The target was the Pcc1-like subunit of the archaeal KEOPS complex, an assembly involved in tRNA modification. The site was an arginine-rich helical face and the strand beside it, and the binder was a nanobody.

Target sequence: MKPESQLTFSFETHTEAAALGSVLRPEIKSDSRVKTMLEIKDSQLLLTINATDRNAFRSTVNSYARWIRLYEDIGGIE

Starting nanobody: QVQLVESGGGLVQAGGSLRLSCAASGIIDSILQVGWYRQAPGKERELVAGILFVGSFTYYADSVKGRFTISRDNAKNTVYLQMNSLKPEDTAVYYCAADIDNDDDEEYWGQGTQVTVSS

Predicted structure:
Amino acid sequence: MKPESQLTFSFETHTEAAALGSVLRPEIKSDSRVKTMLEIKDSQLLLTINATDRNAFRSTVNSYARWIRLYEDIGGIE
Amino acid sequence: QVQLVESGGGLVQAGGSLRLSCAASGIIDSILQVGWYRQAPGKERELVAGILFVGSFTYYADSVKGRFTISRDNAKNTVYLQMNSLKPEDTAVYYCAADIDNDDDEEYWGQGTQVTVSS
């Protein structure tokens, strides 16, 4: 089964969403196992992750979770 | 290091609703995400939904989008799966799993809770 999901990050302003997007965009990787797309829409940042298997999906989500946690620690978002 | 306990399973008629709980204890500060999975007899365990422990970020398998909602209680270390419009094909043992922020990306599983949806 090939997971496909969309992670939505809601902010109070477009500027906050764009700021997180700028940090994440260089880290967006696609390969034969994972395709990731990043979109900014109003005050939302959307990640669409399409992976060939559970472990590829899981690893990708964990990597972004670590990045977001780091971003929060330096005062970016909550 | 992390213990997960599922609850809330049971028997329900098609079209009905059920809410599963996944209570986490132990070294919970290191959890990156919690996912719900299910396994029907003779089938592989499959992803249902997940939630990141940073922000309020969720994801769903296509087969449950619009019917299932995953959430987390801000005051508790409990993740919920609200299952609406249940179908017989949702019948399975449901497991929660926590992914840990460490060098090995360790994953801890609960023991599962049975959900049975009758026609």

All structures and binding outcomes here came from computed models of the complex, and none was measured. Numbering runs sequentially along each chain, without an antibody scheme. Each round changed the reference, meaning the best nanobody up to that point.

## Round 1

D29G in CDR1 and G55P in CDR2 replaced residues that grazed target R69 and E72, respectively. Predicted affinity decreased sharply, and no reliable complex emerged. So little contact was at stake that altered loop shape seemed a likelier cause, since glycine loosens a backbone and proline restricts it.

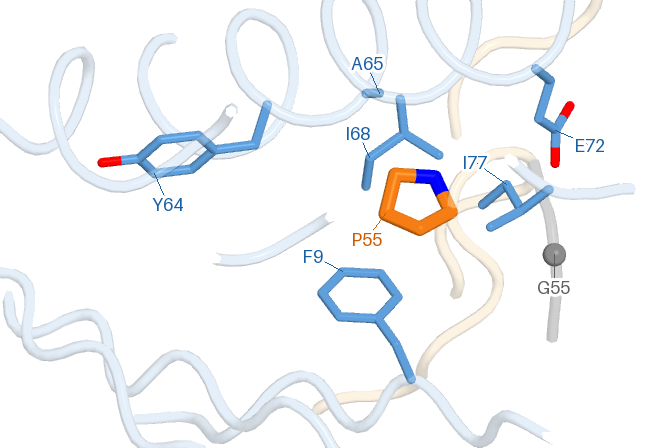
G55P, laid onto the reference pose near target F9, I68 and E72, with the old residue gray, the new one orange and target residues blue. Dashes in these pictures mark polar contacts in a single prediction; the discussion ignores those that don't recur across predictions.

## Round 2

V54K and Y59L changed CDR2, where the valine lay against target A65, I68 and R69 and the tyrosine against target L7 and F57. The variant was a much poorer predicted binder, with no dependable pose. Lysine may have brought charge too near R69, or leucine may have covered less than the ring had.

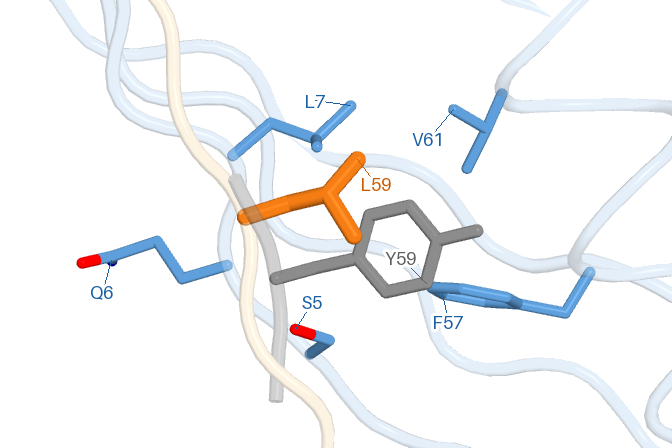
Y59L beside target L7, F57 and V61.

## Round 3

I31R changed a CDR1 residue whose backbone hydrogen-bonded to target R69, while D101Y removed CDR3 salt bridges to target R66 and R69. Predicted affinity decreased steeply, leaving the pose uncertain. Removing an acid and adding a base probably suited these arginines badly.

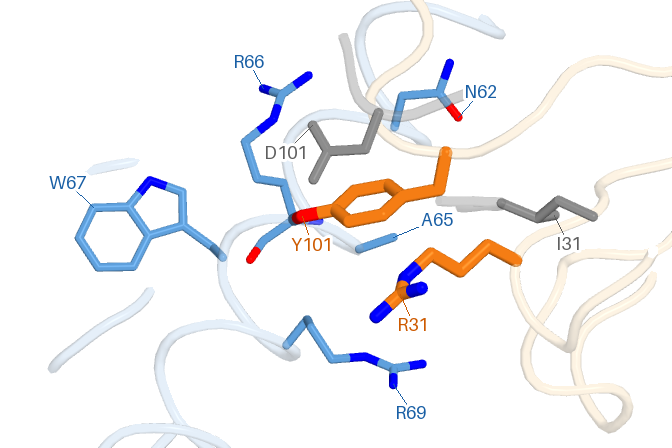
D101Y and I31R near target R66 and R69.

## Round 4

G55S added a hydroxyl where glycine skimmed target E72. D105W replaced a CDR3 aspartate that formed a salt bridge with target R66 and a backbone hydrogen bond with target R58. The result was a far poorer predicted binder. Serine bonded to E72 and tryptophan rested on target N62 and R66, but these apparently did not make up for losing the D105 interactions and the bond from binder Y37 to target R54.

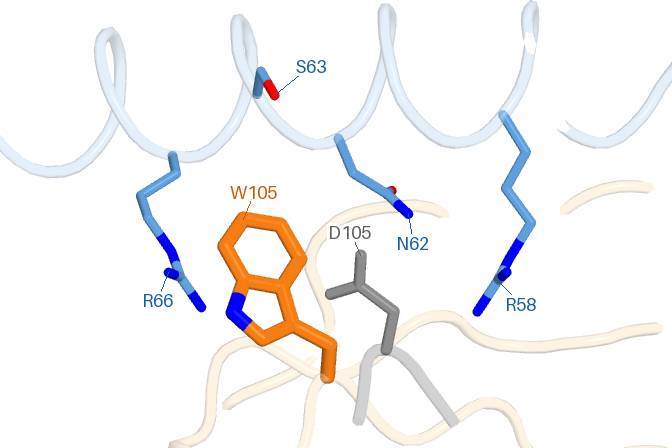
D105W among target R58, N62 and R66.

## Round 5

F57G removed a CDR2 ring that sat against target F9 and I68, and I100L altered a CDR3 residue at the fringe of target R66. Predicted affinity increased, and both changes entered the reference. Glycine only brushed target L7, T8 and F9, and leucine stayed peripheral, but the backbone of binder Y60 gained a hydrogen bond to target S5. Losing the ring may have let CDR2 settle along the strand, although neither change was tested alone.

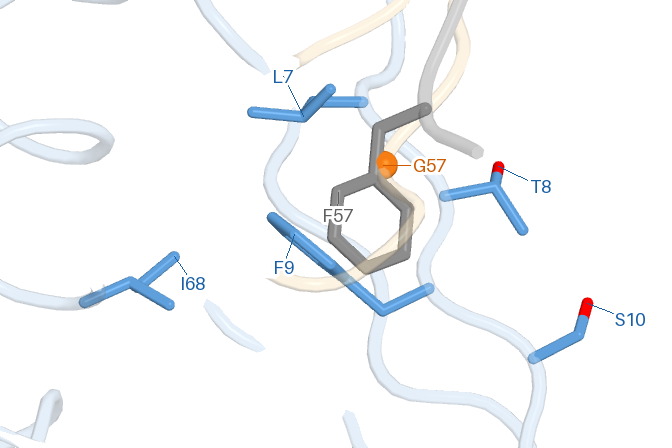
F57G beside target L7, T8, F9 and I68.

## Round 6

S30Y enlarged a CDR1 residue that grazed target R69. D99Y replaced a CDR3 aspartate that paired with target R58 and hydrogen-bonded to target N62. This made a poorer predicted binder. Y30 remained marginal, while Y99 bonded to and leaned on R58, as did binder Q33 through a new hydrogen bond to its backbone only. Binder D105 and E107 lost contacts with R58, and E107 its salt bridge to target R54, suggesting that the ring crowded its neighbors.

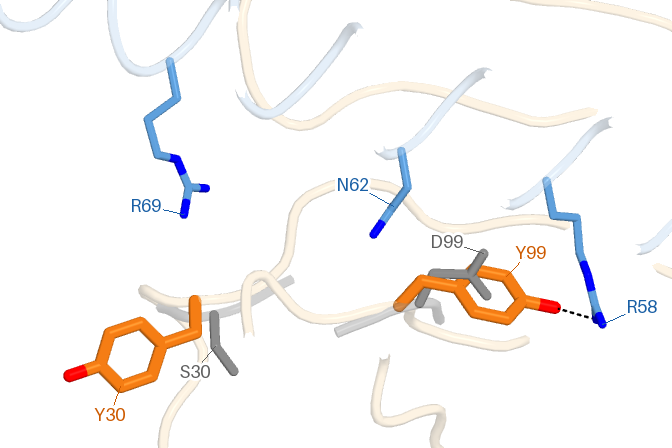
D99Y and S30Y with target R58, N62 and R69.

## Round 7

Q33F replaced a CDR1 glutamine that touched target V61 and hydrogen-bonded to target N62, and G57L added a side chain where glycine skirted target L7, T8 and F9. A large decrease in predicted affinity followed, without a credible pose. The missing amide or renewed bulk by the strand could have been responsible.

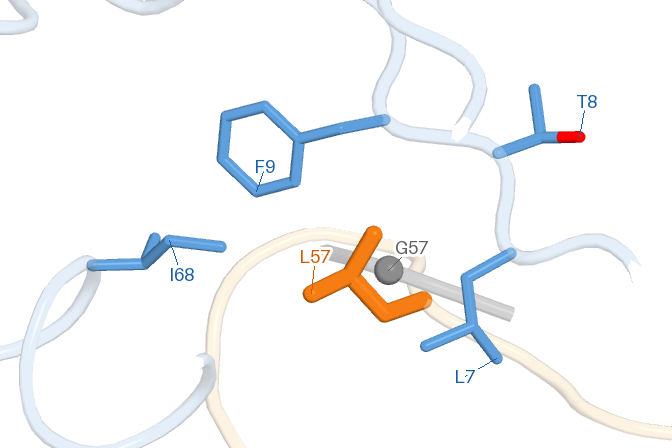
G57L next to target L7, T8, F9 and I68.

## Round 8

D29S removed an acid in faint contact with target R69, and G57Y placed a ring where glycine brushed the target strand. Predicted affinity decreased. S29 stayed peripheral, Y57 met target F9, and binder V54 reached target E72. However, binder G55 lost its backbone bond to E72, and binder D62 approached the like charge of target E4. The ring plausibly displaced CDR2.

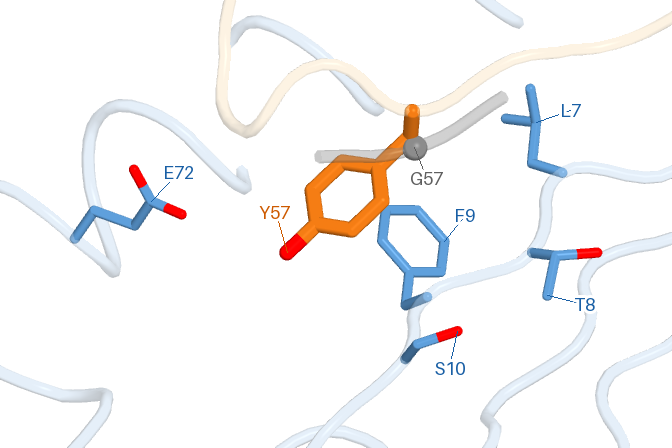
G57Y near target T8, F9 and E72.

## Round 9

L32F and L52Y enlarged a CDR1 leucine resting on target N62, A65 and R66 and a CDR2 leucine nestled against target L7, F9, V61 and A65. The pair gave a much poorer predicted binder that could not be placed reliably. These closely fitted positions may have lacked room for rings.

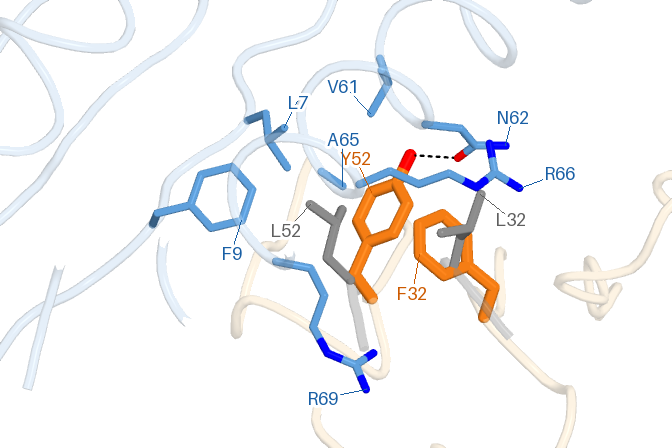
L52Y and L32F facing target F9, V61, N62 and A65.

## Round 10

Q33N shortened the side chain contacting target V61 and N62, and Y59F took the hydroxyl off the ring lying on target L7 and F57. Predicted affinity decreased. The N62 bond and ring contacts survived, but binder residues 33 and 52 both lost V61, and binder Y60 lost its bond to target S5. Glutamine's reach or tyrosine's hydroxyl evidently helped seat the nanobody.

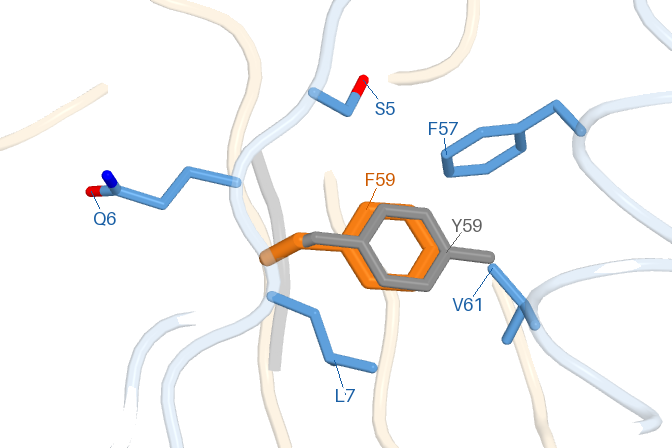
Y59F with target S5, L7 and F57.

## Round 11

L52Y again replaced the leucine against target L7, F9, V61 and A65, now with D105N, which neutralized the partner of target R66. This was a far poorer predicted binder. N105 kept its backbone bond to target R58 but offered R66 only a hydrogen bond, as the backbone of binder L100 now did too. Y52 left F9 and bonded to target N62, while binder Q33 lost V61 and N62. Tyrosine seemed to have pushed the glutamine aside, compounding the weaker charge pairing.

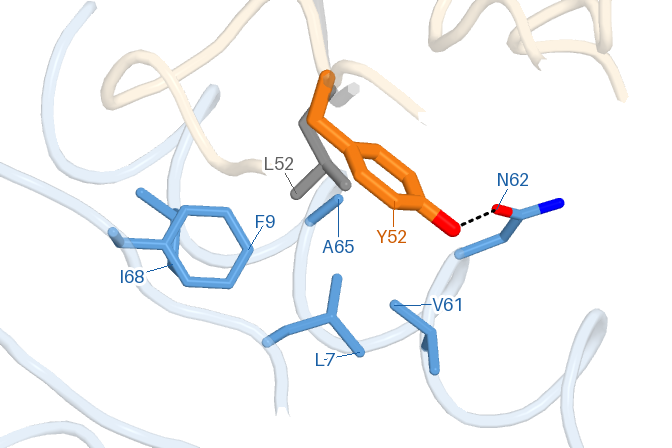
L52Y among target L7, F9, V61 and N62.

## Round 12

Q33F and D105F put rings in place of the polar partners of target N62 and R66. Predicted affinity decreased greatly. F33 still touched target V61, and F105 lay on N62 and R66, but the side-chain hydrogen bond and salt bridge were gone. Binder L32 and L52 also lost packing, so the rings probably disturbed shape as well as polarity.

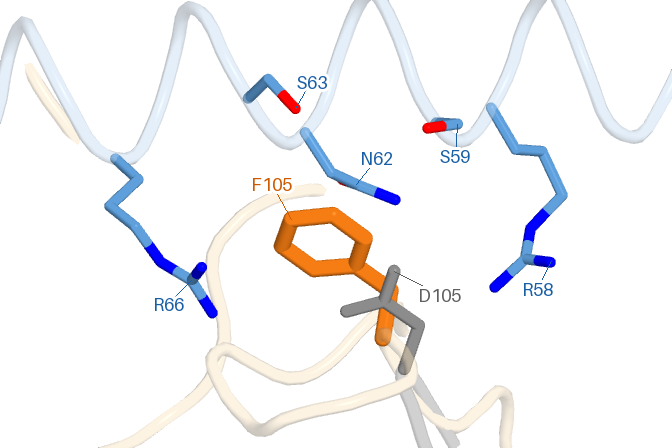
D105F near target R58, N62 and R66.

## Round 13

S30A and N102Q changed residues at the margins of target R69 and R66. Predicted affinity was essentially unchanged, and the reference stayed. Both new residues remained peripheral. Binder D99 lost its bond to target N62 and binder D105 its salt bridge to R66, suggesting that neither contact was indispensable.

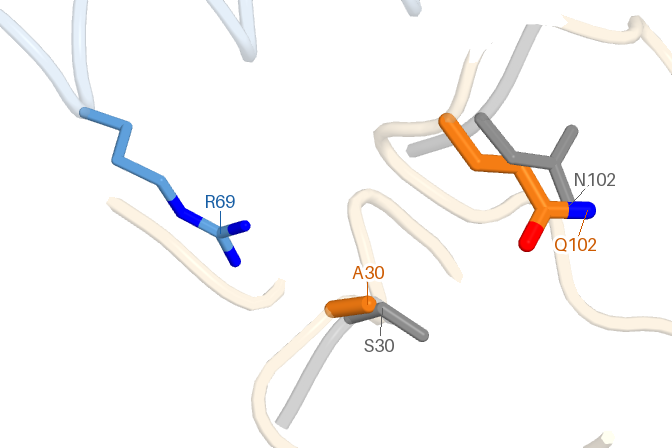
S30A and N102Q, shown with target R69.

## Round 14

Y59K replaced the ring on target L7 and F57, and N102G trimmed a residue that grazed target R66. The variant was a much poorer predicted binder, with no settled pose. Lysine likely suited the hydrophobic patch poorly, though glycine may also have loosened CDR3.

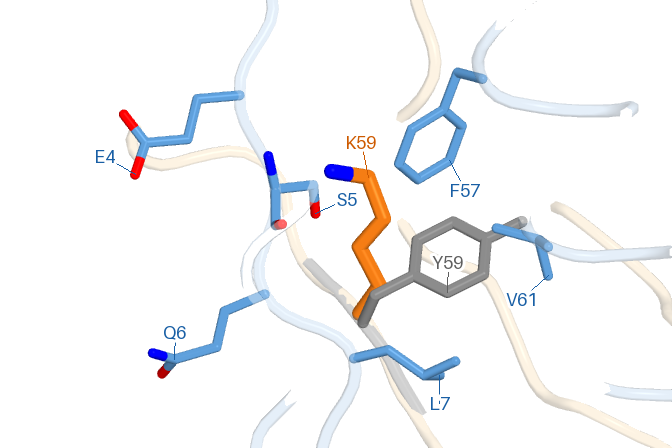
Y59K, laid onto the reference pose near target L7, F57 and V61.

## Round 15

G55L replaced the glycine whose backbone bonded to target E72, and D99S shortened the aspartate engaging target R58 and N62. Predicted affinity increased greatly, and both changes were carried forward. L55 reached a hydrophobic pocket of target F9, F11, I68 and I77, while S99 hydrogen-bonded to R58. Burying leucine was the likeliest source of the gain, though serine's share was not isolated.

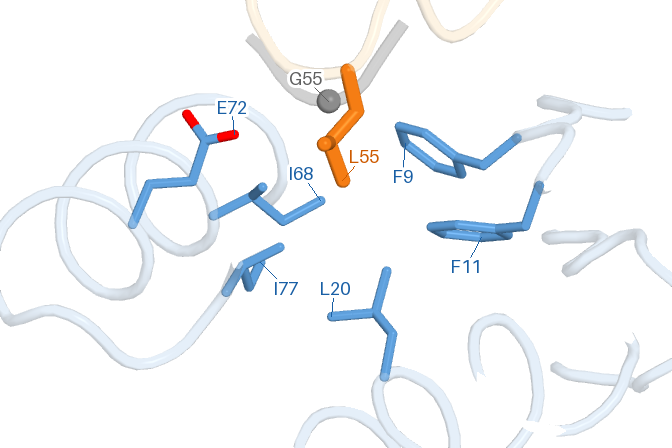
G55L among target F9, F11, I68 and I77.

## Round 16

L52P replaced the leucine against target L7, F9, V61 and A65, and Y59G removed the ring now spanning target S5, L7, F57 and V61. A far poorer predicted binder resulted, lacking a trustworthy pose. The changes probably stripped away much of the hydrophobic contact and may have distorted CDR2.

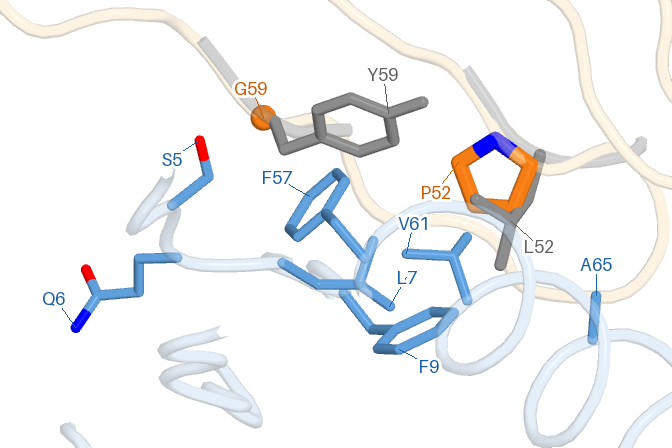
Y59G and L52P, laid onto the reference pose near target L7, F9, F57 and V61.

## Round 17

L55E put an acid in place of the leucine against target F9, F11, I68 and I77, and G57R enlarged the glycine skirting the target strand. Predicted affinity decreased sharply, and no convincing complex formed. Burying a charge would be costly, and arginine may have crowded the strand.

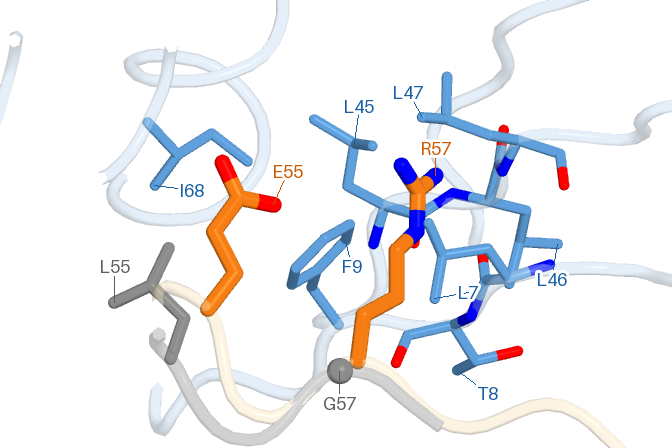
L55E and G57R, laid onto the reference pose near target L7, T8, F9 and I68.

## What the predictions favored

The best design came from round 15 and carried G55L, F57G, D99S and I100L. It was a far better predicted binder than the starting nanobody, with a confidently modelled interface.

Final nanobody: QVQLVESGGGLVQAGGSLRLSCAASGIIDSILQVGWYRQAPGKERELVAGILFVLSGTYYADSVKGRFTISRDNAKNTVYLQMNSLKPEDTAVYYCAASLDNDDDEEYWGQGTQVTVSS

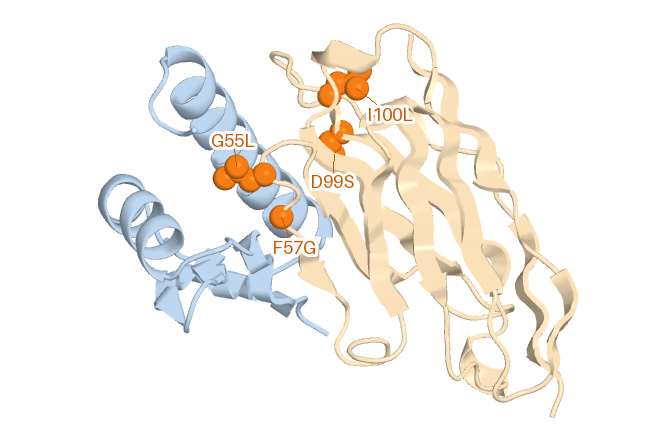
The final complex, with the target pale blue, the binder pale orange and side chains that differ from the start as orange spheres.

Changes always came in pairs, so preferences at single positions remained inferences. The predictions favored hydrophobic CDR2 side chains between the target's helix and strand: leucine at 55 in the F9, F11, I68 and I77 pocket, leucine at 52 over V61 and A65, valine at 54, and tyrosine at 59 over L7 and F57. Glycine at binder 57 appeared to leave room along the strand, where binder T58 made a backbone hydrogen bond to target T8.

Along the helix, the models favored keeping binder L32 and Q33 against target N62, and the acids D101, D105 and E107 facing target R54, R58, R66 and R69. A small polar serine sufficed at binder 99. Framework Y37 and L47, never varied, rested on target R54 and F57. The predictions argued against bulk at binder 57, rings at 32, 33, 52, 99, 101 or 105, proline in CDR2, charges on the hydrophobic patches, and added positive charge near the target's arginines.